# Mutating a minibinder against a MarR family regulator

Target, a MarR family transcriptional regulator from Eubacteriales: MKNYSSDNIGYLINKASRSLRWQLNKSLEKYNITSTQWSVLKDLNILSEKNRNQEATPAAIANRLNMDRPTMSGVMNRLVKNGWIKTETNPGDKRSQIINLTDKSKDVLFELEALSDEILIQALKEFETEEKEILKGLLIRIIDNLT

Starting binder, 94 residues: QSQEDLLLLLQTFYNLFLSLSDEDKKSFLKFLYKYGDDPDSFFYYLKKYLKKNKQDDMLKIVNQIDDDDNEYIRSFYRFFKKFDPDFDYYFSLQ

The predicted pose of the binder on its target:
């Protein structure tokens, strides 16, 4: 009984986002990791590749990922408990922590990236290249209008 | 055994949900729409929601879950996903 008229663009954006998250979470279950936890690992990997490990504090990660404090706290605890990350005291500021990927995480980053890419490939199945570029541009315009 | 304990807790929680008024069921399903697809934020906001809405029996069940364990988080997340598999019921156009 769903109405997919143009008046429902906000609903459709939300449903697509929820569907992608659900599919990713389901696919990540075999690694005992969630999509939100994966986003933290991915952020840490980007920082490591750019030699910007000083920006790998819990507060900075939460800000970059638009994550609220209770969620970030729980994510960090679970990532540490399951061996995906480790923390160390910041040598330049003893009140802050620097977060690093463990070898466990580094060993599977390529597989997790591929799995994440496969979800998007499936979601865009049978899209023409031009359609993908138009969609990307429209989503960017929405984001720009709201920031 | 811990899996059997979790299944019993989930069944007990579901039975409590079924005993809610239609208004309280609708309120809970709206909560699930907002938080039900993110297992990492879900349990914190579930406890907050249940406390705010005076659902003490349901809160007691949730407080028995070790939300620092990804296995329990994912099991509970999949269970709650069954309550609200789609946002449409509450936001669809007539």
């Amino acid at each position: 009984m769903k109405n997919y008229s143009s008046d429902n663009i906000g609903y459709l954006i939300n449903k697509a986002s929820r569907s992608l998250r659900w599919q990713l979470n389901k696919s990540l279950e075999k690694y005992n990791i969630t999509s939100t936890q994966w986003s933290v690992l991915k952020d840490l990997n980007i920082l490591s590749e750019k030699n910007r490990n000083q920006e790998a504090t819990p507060a900075a990660i939460a800000n970059r990922l638009n994550m609220d404090r209770p969620t970030m706290s729980g994510v960090m605890n679970r990532l540490v408990k399951n061996g995906w990350i480790k923390t160390e005291t910041n040598p330049g500021d003893k009140r802050s922590q620097i977060i690093n990927l463990t070898d466990k995480s580094k060993d599977v980053l390529f597989e997790l990236e591929a799995l994440s890419d496969e979800i998007l490939i499936q979601a865009l199945k049978e899209f023409e290249t031009e359609e993908k570029e138009i969609l990307k541009g429209l989503l960017i315009r929405i984001i720009d209008n709201l920031t | 055994q811990s899996q059997e304990d979790l299944l019993l807790l989930l069944q007990t929680f579901y039975n409590l949900f079924l005993s809610l008024s239609d208004e309280d069921k609708k309120s809970f399903l709206k909560f699930l729409y907002k938080y039900g697809d993110d297992p990492d934020s879900f349990f914190y906001y579930l406890k907050k929601y249940l406390k705010k809405n005076k659902q003490d029996d349901m809160l007691k069940i949730v407080n028995q879950i070790d939300d620092d364990d990804n296995e329990y988080i994912r099991s509970f997340y999949r269970f709650f996903k069954k309550f609200d598999p789609d946002f449409d019921y509450y936001f669809s156009l007539q």

The target site is mostly helical. It includes basic residues (Lys15, Arg18, Arg21, Arg78, Lys81), acidic ones (Glu29, Asp68), the aromatic Trp22 and a polar stretch from Asn32 to Gln37. All structures and binding outcomes here are computed, not measured. Each variant mutates the best design so far, initially the starting binder, and is compared with it.

## Proline 39 to lysine, leucine 93 to lysine

Problem. Both binder residues lie in loops. Pro39 rests against target Thr34, while Leu93 has no lasting contact. Does this variant have better predicted affinity?

Solution. No, far poorer, and no reliable bound structure emerges. Proline's rigidity may shape the binding loop, though either mutation could be responsible.

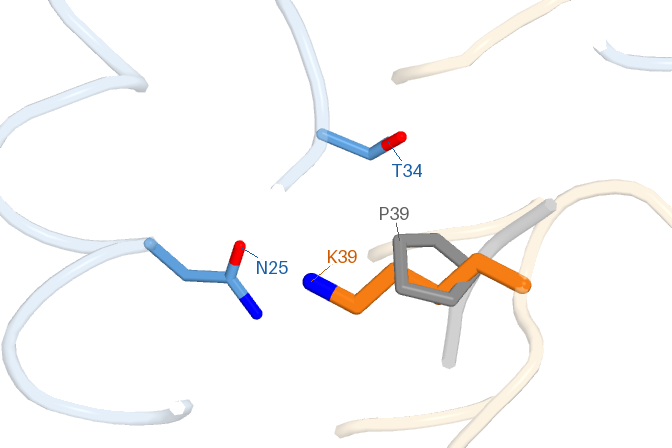
Proline 39 to lysine near target Asn25 and Thr34, with old side chains gray, new ones orange and target residues blue. The close-ups each come from a single predicted structure, whose polar contacts are dashed; the text goes by what most predictions agree on, which may be fewer bonds.

## Proline 39 to serine, glutamate 71 to threonine

Problem. Binder Pro39 meets target Thr34, and Glu71, in helix 5, grazes target Asn32. Describe the change in predicted affinity.

Solution. Predicted affinity falls sharply, leaving the binding position uncertain. A small replacement fares like a long one, suggesting that the proline ring matters.

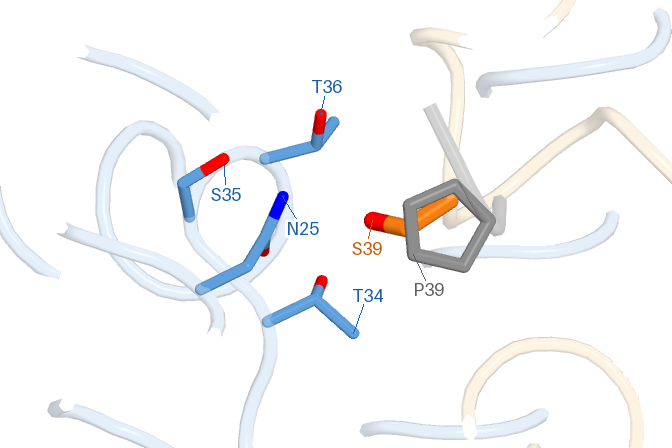
Proline 39 to serine, overlaid on the earlier pose near target Asn25 and Thr34.

## Aspartate 37 to glutamate, proline 39 to arginine

Problem. Binder Asp37 forms a salt bridge with target Arg18, in the same loop as Pro39. Are these mutations predicted to help or hurt?

Solution. They hurt badly, and the model finds no convincing complex. Glutamate preserves the negative charge, so suspicion falls again on losing proline.

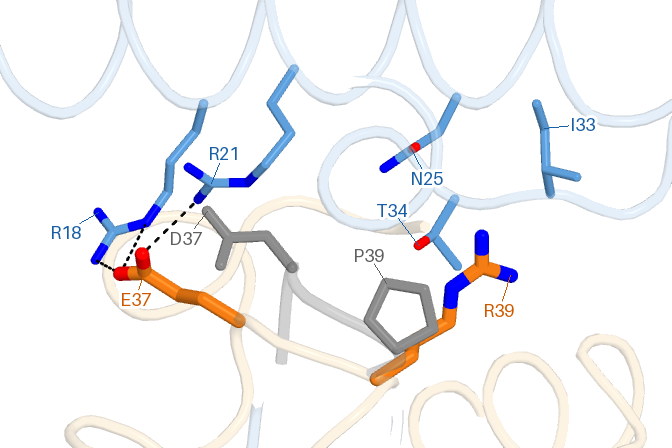
Aspartate 37 to glutamate and proline 39 to arginine near target Arg18, Arg21 and Thr34.

## Aspartate 40 to glutamine, aspartate 68 to glutamine, glutamate 71 to serine

Problem. Binder loop residue Asp40 hydrogen-bonds to target Thr34 and Gln37, lies against Thr36 and Val75, and holds Arg78 by a salt bridge and a backbone hydrogen bond. Binder Asp68 and Glu71 only skim the target. Would this swap be a predicted upgrade?

Solution. No, a major downgrade, with no dependable pose. Neutral glutamine cannot form Asp40's salt bridge, probably the costliest of these changes.

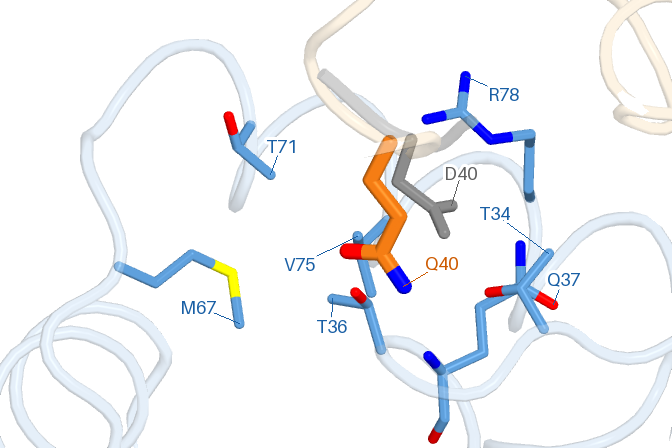
Aspartate 40 to glutamine, overlaid on the earlier pose near target Thr34, Gln37 and Arg78.

## Leucine 32 to isoleucine, arginine 74 to leucine

Problem. Binder Leu32, in helix 2, brushes target Arg18. Binder Arg74, in helix 5, lies against target Glu29 and hydrogen-bonds to Asn32. Rate the pair as positive, negative or null for predicted affinity.

Solution. Positive, and both mutations are carried forward. Ile32 makes no steady contact, while Leu74 settles against target Thr34. A compact nonpolar side chain may suit threonine's methyl group, and costs less to shield from water than arginine.

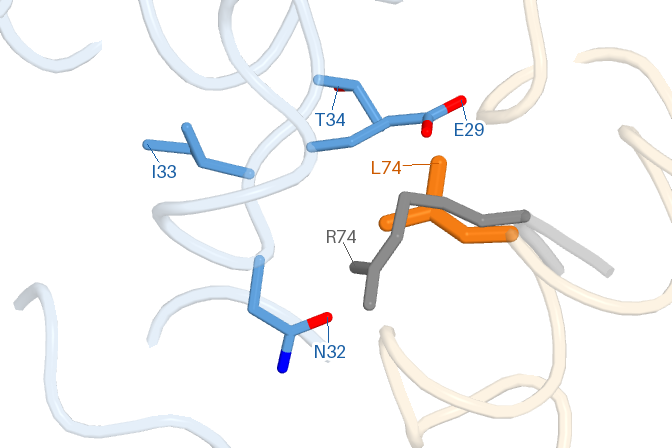
Arginine 74 to leucine near target Glu29, Asn32 and Thr34.

## Tyrosine 45 to phenylalanine, asparagine 70 to isoleucine

Problem. Binder Tyr45, in helix 3, hydrogen-bonds to target Asp68. Binder Asn70, in helix 5, hydrogen-bonds to target Gln37 and the Asn32 backbone. Indicate whether the mutations raise, lower or preserve predicted binding.

Solution. They lower it greatly, and the binder cannot be placed with confidence. Neither new side chain can hydrogen-bond, which plausibly leaves polar target groups without partners.

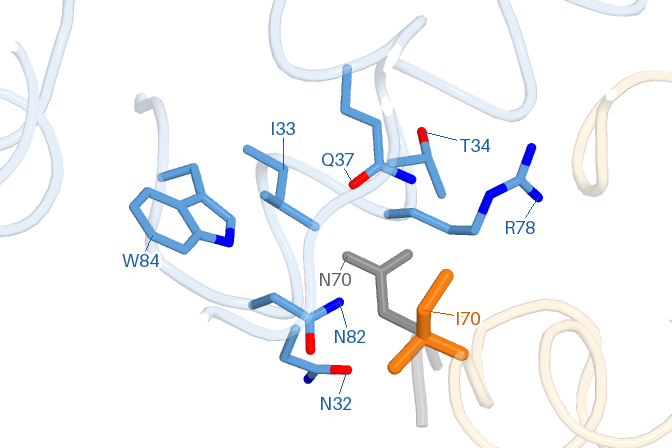
Asparagine 70 to isoleucine, overlaid on the earlier pose near target Asn32, Gln37 and Arg78.

## Aspartate 69 to arginine, leucine 74 to alanine

Problem. Binder loop residue Asp69 grazes target Lys81, and Leu74 covers target Thr34. Does the variant improve on the predicted affinity of the best design so far?

Solution. No, it is much poorer, without a trustworthy complex. Alanine may be too small to cover the surface, and arginine may repel the target's lysine.

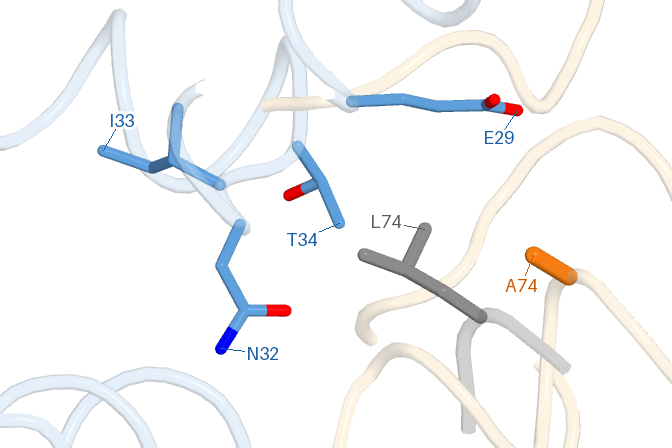
Leucine 74 to alanine, overlaid on the earlier pose near target Glu29 and Thr34.

## Aspartate 37 to asparagine, aspartate 40 to glutamate, tyrosine 77 to asparagine

Problem. Binder Asp37 and Asp40 pair with target Arg18 and Arg78, respectively. Binder Tyr77, in helix 5, leans on target Trp22. How does predicted affinity change?

Solution. It falls steeply. Asn37 gains contacts with target Arg21, Trp22 and Asn25 but loses the salt bridge. Glu40 keeps most contacts except the backbone hydrogen bond to target Arg78, and Asn77 leaves the interface. The lost charge pair and aromatic packing may both contribute.

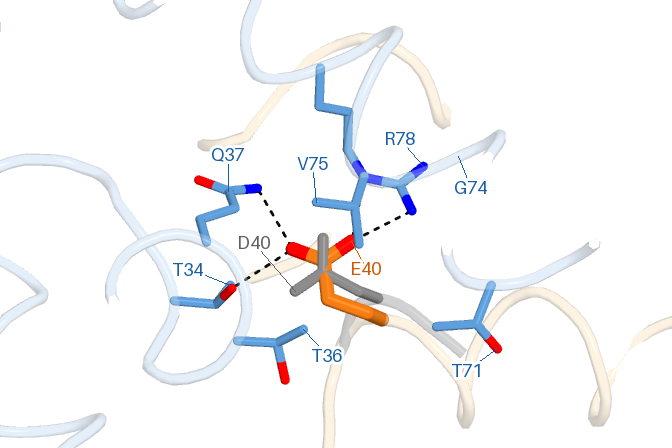
Aspartate 40 to glutamate near target Thr34, Gln37 and Arg78.

## Aspartate 66 to arginine, leucine 74 to valine, tyrosine 77 to tryptophan

Problem. Binder loop residue Asp66 forms a salt bridge with target Lys81. Leu74 and Tyr77 touch target Thr34 and Trp22, respectively. Is this set expected to help or hurt?

Solution. Neither, and it is not kept. Arg66 puts positive charge beside target Lys81, but binder Asp68 takes over the salt bridge. Val74 meets target Glu29, and Trp77 contacts target Trp22 and Asn25. Gains and losses may cancel.

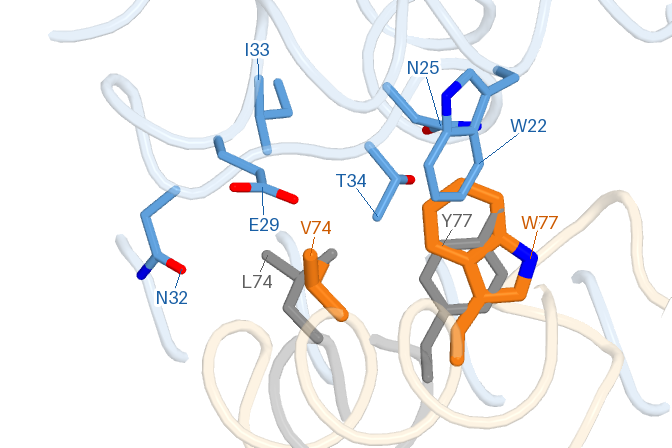
Tyrosine 77 to tryptophan and leucine 74 to valine near target Trp22, Asn25 and Glu29.

## Asparagine 70 to aspartate, isoleucine 73 to leucine

Problem. Binder Asn70 hydrogen-bonds to target Asn32 and Gln37, and both it and its helix neighbor Ile73 lie against target Arg78. Would these mutations upgrade predicted binding?

Solution. No, they are a large downgrade. Leu73 still meets target Arg78, and Asp70 gains a salt bridge to it and a hydrogen bond to Asn82. However, Asn70's original hydrogen bonds vanish, as do binder contacts with target Thr36 and Lys81 through Asp40 and Asp66, and with Thr34 through Leu74. Aspartate lacks the amide donor that a backbone carbonyl probably needs here.

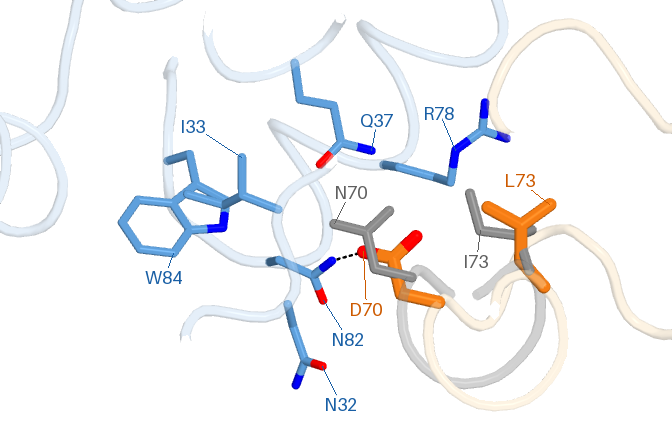
Asparagine 70 to aspartate and isoleucine 73 to leucine near target Asn32, Gln37 and Arg78.

## Tyrosine 45 to glutamate, glutamine 94 to asparagine

Problem. Binder Tyr45 hydrogen-bonds to target Asp68, while the terminal Gln94 has no stable contact. Is the predicted effect positive, negative or null?

Solution. Negative. Asn94 stays clear of the target, and Glu45 places negative charge beside target Asp68, so repulsion likely replaces the hydrogen bond.

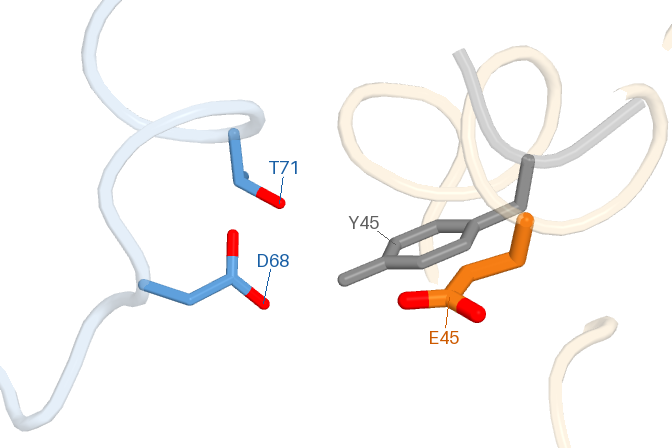
Tyrosine 45 to glutamate near target Asp68 and Thr71.

## Tyrosine 45 to histidine, leucine 93 to isoleucine

Problem. Binder Tyr45 reaches target Asp68, and Leu93 has no regular partner. Is predicted binding raised, lowered or preserved?

Solution. Lowered, although His45 keeps the hydrogen bond and Ile93 adds no contact. The contacts do not explain this, though tyrosine's reach and bulk may matter too.

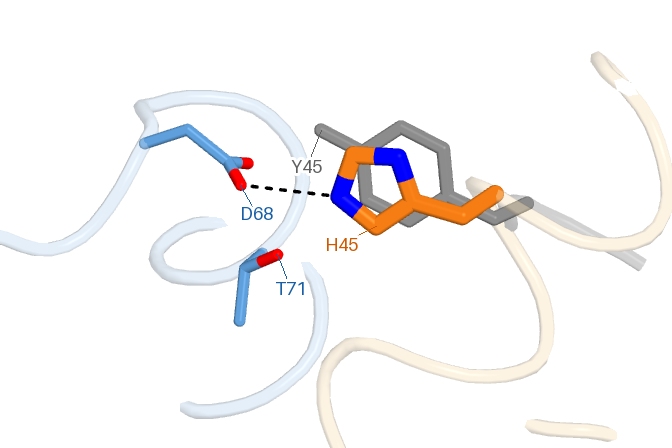
Tyrosine 45 to histidine near target Asp68 and Thr71.

## Isoleucine 65 to valine, leucine 93 to glutamate

Problem. Neither binder loop residue steadily touches the target. Does mutating them give better predicted affinity?

Solution. Yes, and both mutations are carried forward. Neither new residue makes a lasting contact, so the cause is unclear. Extra negative charge may complement the basic site from a distance.

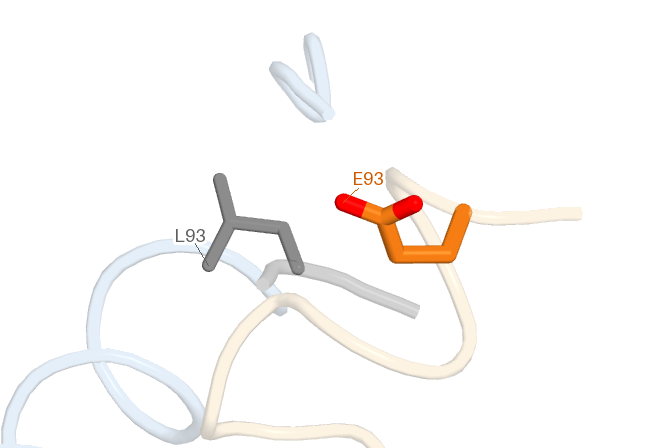
Leucine 93 to glutamate, with the old binder overlaid on the new pose and no target residue close enough to draw.

## Aspartate 38 to leucine, proline 39 to lysine, phenylalanine 87 to leucine

Problem. In the binder's loops, Asp38 pairs with target Arg21 and hydrogen-bonds to Thr36, Pro39 touches target Asn25 and Thr34, and Phe87 now meets target Trp22. Describe the predicted change.

Solution. Predicted affinity drops heavily, and no credible pose remains. Losing an acid, the proline and an aromatic ring together prevents assigning blame.

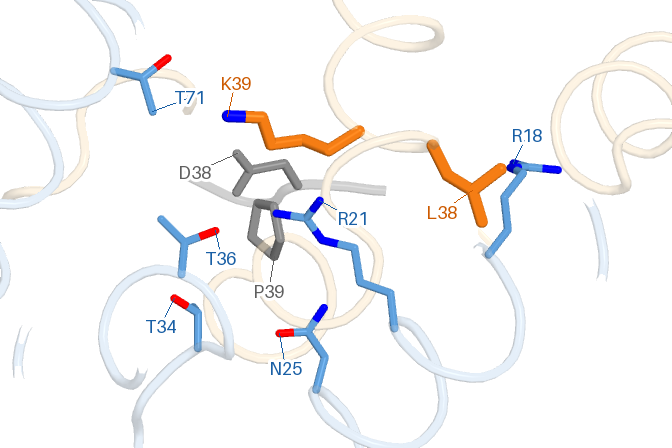
Aspartate 38 to leucine and proline 39 to lysine, overlaid on the earlier pose near target Arg21, Thr34 and Thr36.

## Threonine 12 to lysine, aspartate 37 to glycine

Problem. Binder Thr12, in helix 1, has no steady contact, while Asp37 pairs with target Arg18. Should these mutations help or hurt in the prediction?

Solution. They hurt. Lys12 stays off the interface. Backbone hydrogen bonds appear from binder Gly37 to target Arg21 and from binder Tyr33 to target Arg18, but apparently cannot offset losing the salt bridge and Phe87's contact with target Trp22.

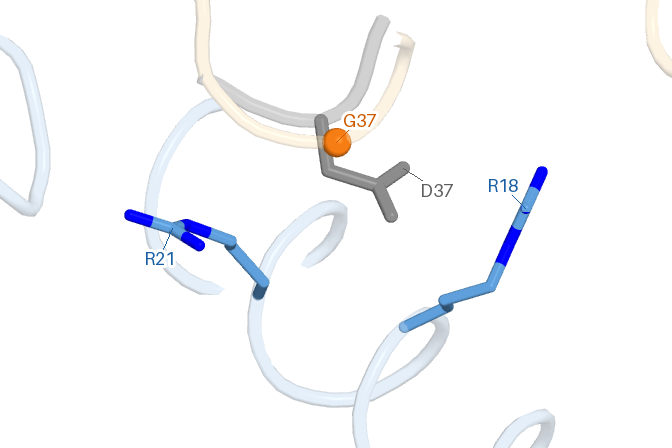
Aspartate 37 to glycine near target Arg18 and Arg21.

## Aspartate 40 to glutamate, aspartate 67 to asparagine

Problem. Binder Asp40 sits among target Thr34, Gln37 and Arg78, and binder loop residue Asp67 makes a backbone hydrogen bond with that arginine. Suppose both are swapped: is that a predicted upgrade?

Solution. No, a severe downgrade, with the complex left uncertain. Both variants containing Glu40 fare badly, suggesting that length matters here as well as charge, although neither isolates it.

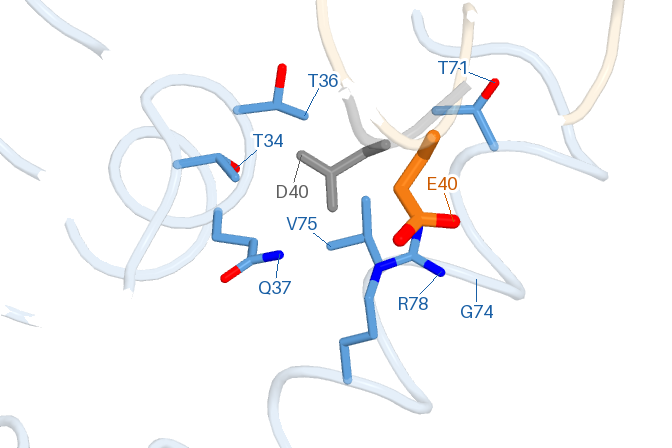
Aspartate 40 to glutamate, overlaid on the earlier pose near target Thr34, Gln37 and Arg78.

## Aspartate 38 to alanine, aspartate 66 to glutamate, aspartate 86 to leucine

Problem. Binder Asp38 and Asp66 pair with target Arg21 and Lys81, respectively. Binder loop residue Asp86 pairs with target Arg18 and hydrogen-bonds to Tyr11. Rate the effect on predicted affinity.

Solution. Strongly negative, with no reliable binding arrangement. Glu66 keeps its charge, so removing the acids facing the target's arginines is the likelier cause.

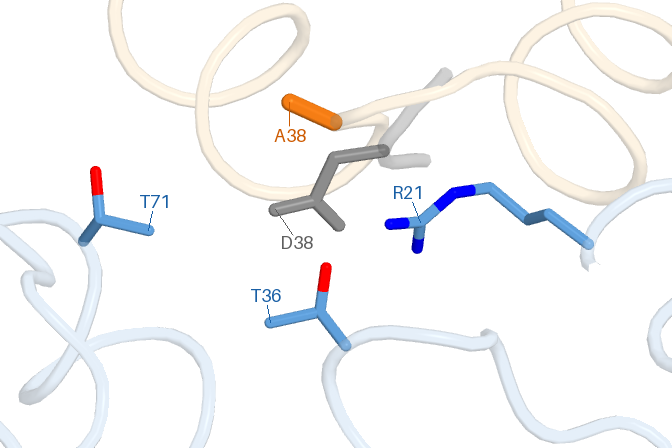
Aspartate 38 to alanine near target Arg21, Thr36 and Thr71.

## Aspartate 57 to glutamate, aspartate 69 to asparagine, aspartate 88 to glutamate

Problem. Binder Asp57, in helix 4, and loop residue Asp88 lack steady contacts. Binder Asp69 skims target Arg78 and Lys81. Do the mutations raise, lower or preserve predicted binding?

Solution. They raise it, and all are kept. Their own contacts are unchanged, but binder Asp86 now also lies against target Lys15, and binder Phe87 against target Arg18 and Ser19. The binder's tail may settle more closely, though no single mutation can be credited.

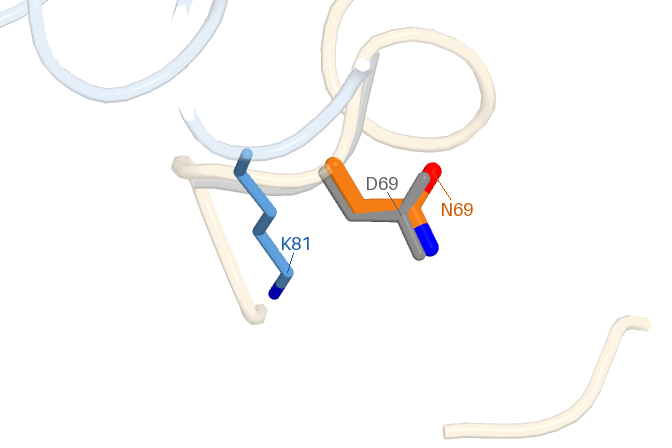
Aspartate 69 to asparagine near target Lys81.

## The overall best design

This last variant is the overall best, with a confidently modelled interface and far better predicted binding than the start. It carries Ile32, Glu57, Val65, Asn69, Leu74, Glu88 and Glu93.

Final sequence: QSQEDLLLLLQTFYNLFLSLSDEDKKSFLKFIYKYGDDPDSFFYYLKKYLKKNKQDEMLKIVNQVDDDNNEYILSFYRFFKKFDPDFEYYFSEQ

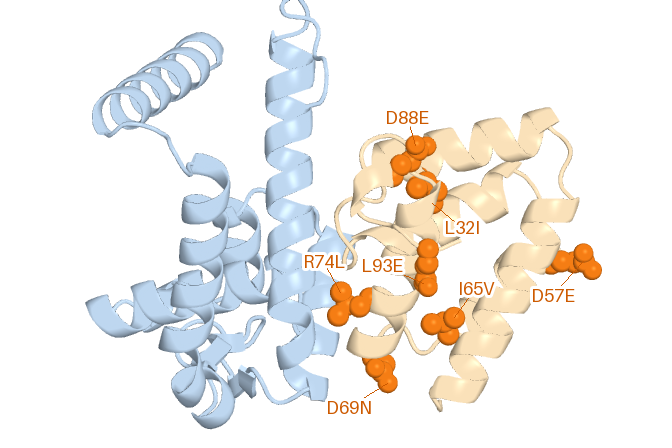
The final complex, with the target pale blue, the binder pale orange and side chains that differ from the start as orange spheres.

## What this target wants from a binder

Because mutations come in groups, these preferences are inferences. The predictions favor an acidic binder loop that retains Asp37, Asp38, Pro39 and Asp40. Asp37 faces target Arg18, Asp38 reaches target Thr36, and the short Asp40 fits among target Thr34, Gln37 and Arg78.

Elsewhere in the binder, they favor tyrosine at 45 for target Asp68 and asparagine at 70 for target Asn32 and Gln37. Position 74 suits a medium-sized nonpolar residue such as leucine, and 77 an aromatic ring beside target Trp22. In the final model, the binder's tail adds Asp84 and Asp86 against target Arg18, with Phe87, Tyr90 and Phe91 around target Trp22.

The predictions disfavor replacing binder Pro39, lengthening or neutralizing Asp40, removing acids that face target arginines, and putting an acid at 45 or 70. Their gains come from preserving that polar core while adjusting its edges and residues outside the interface.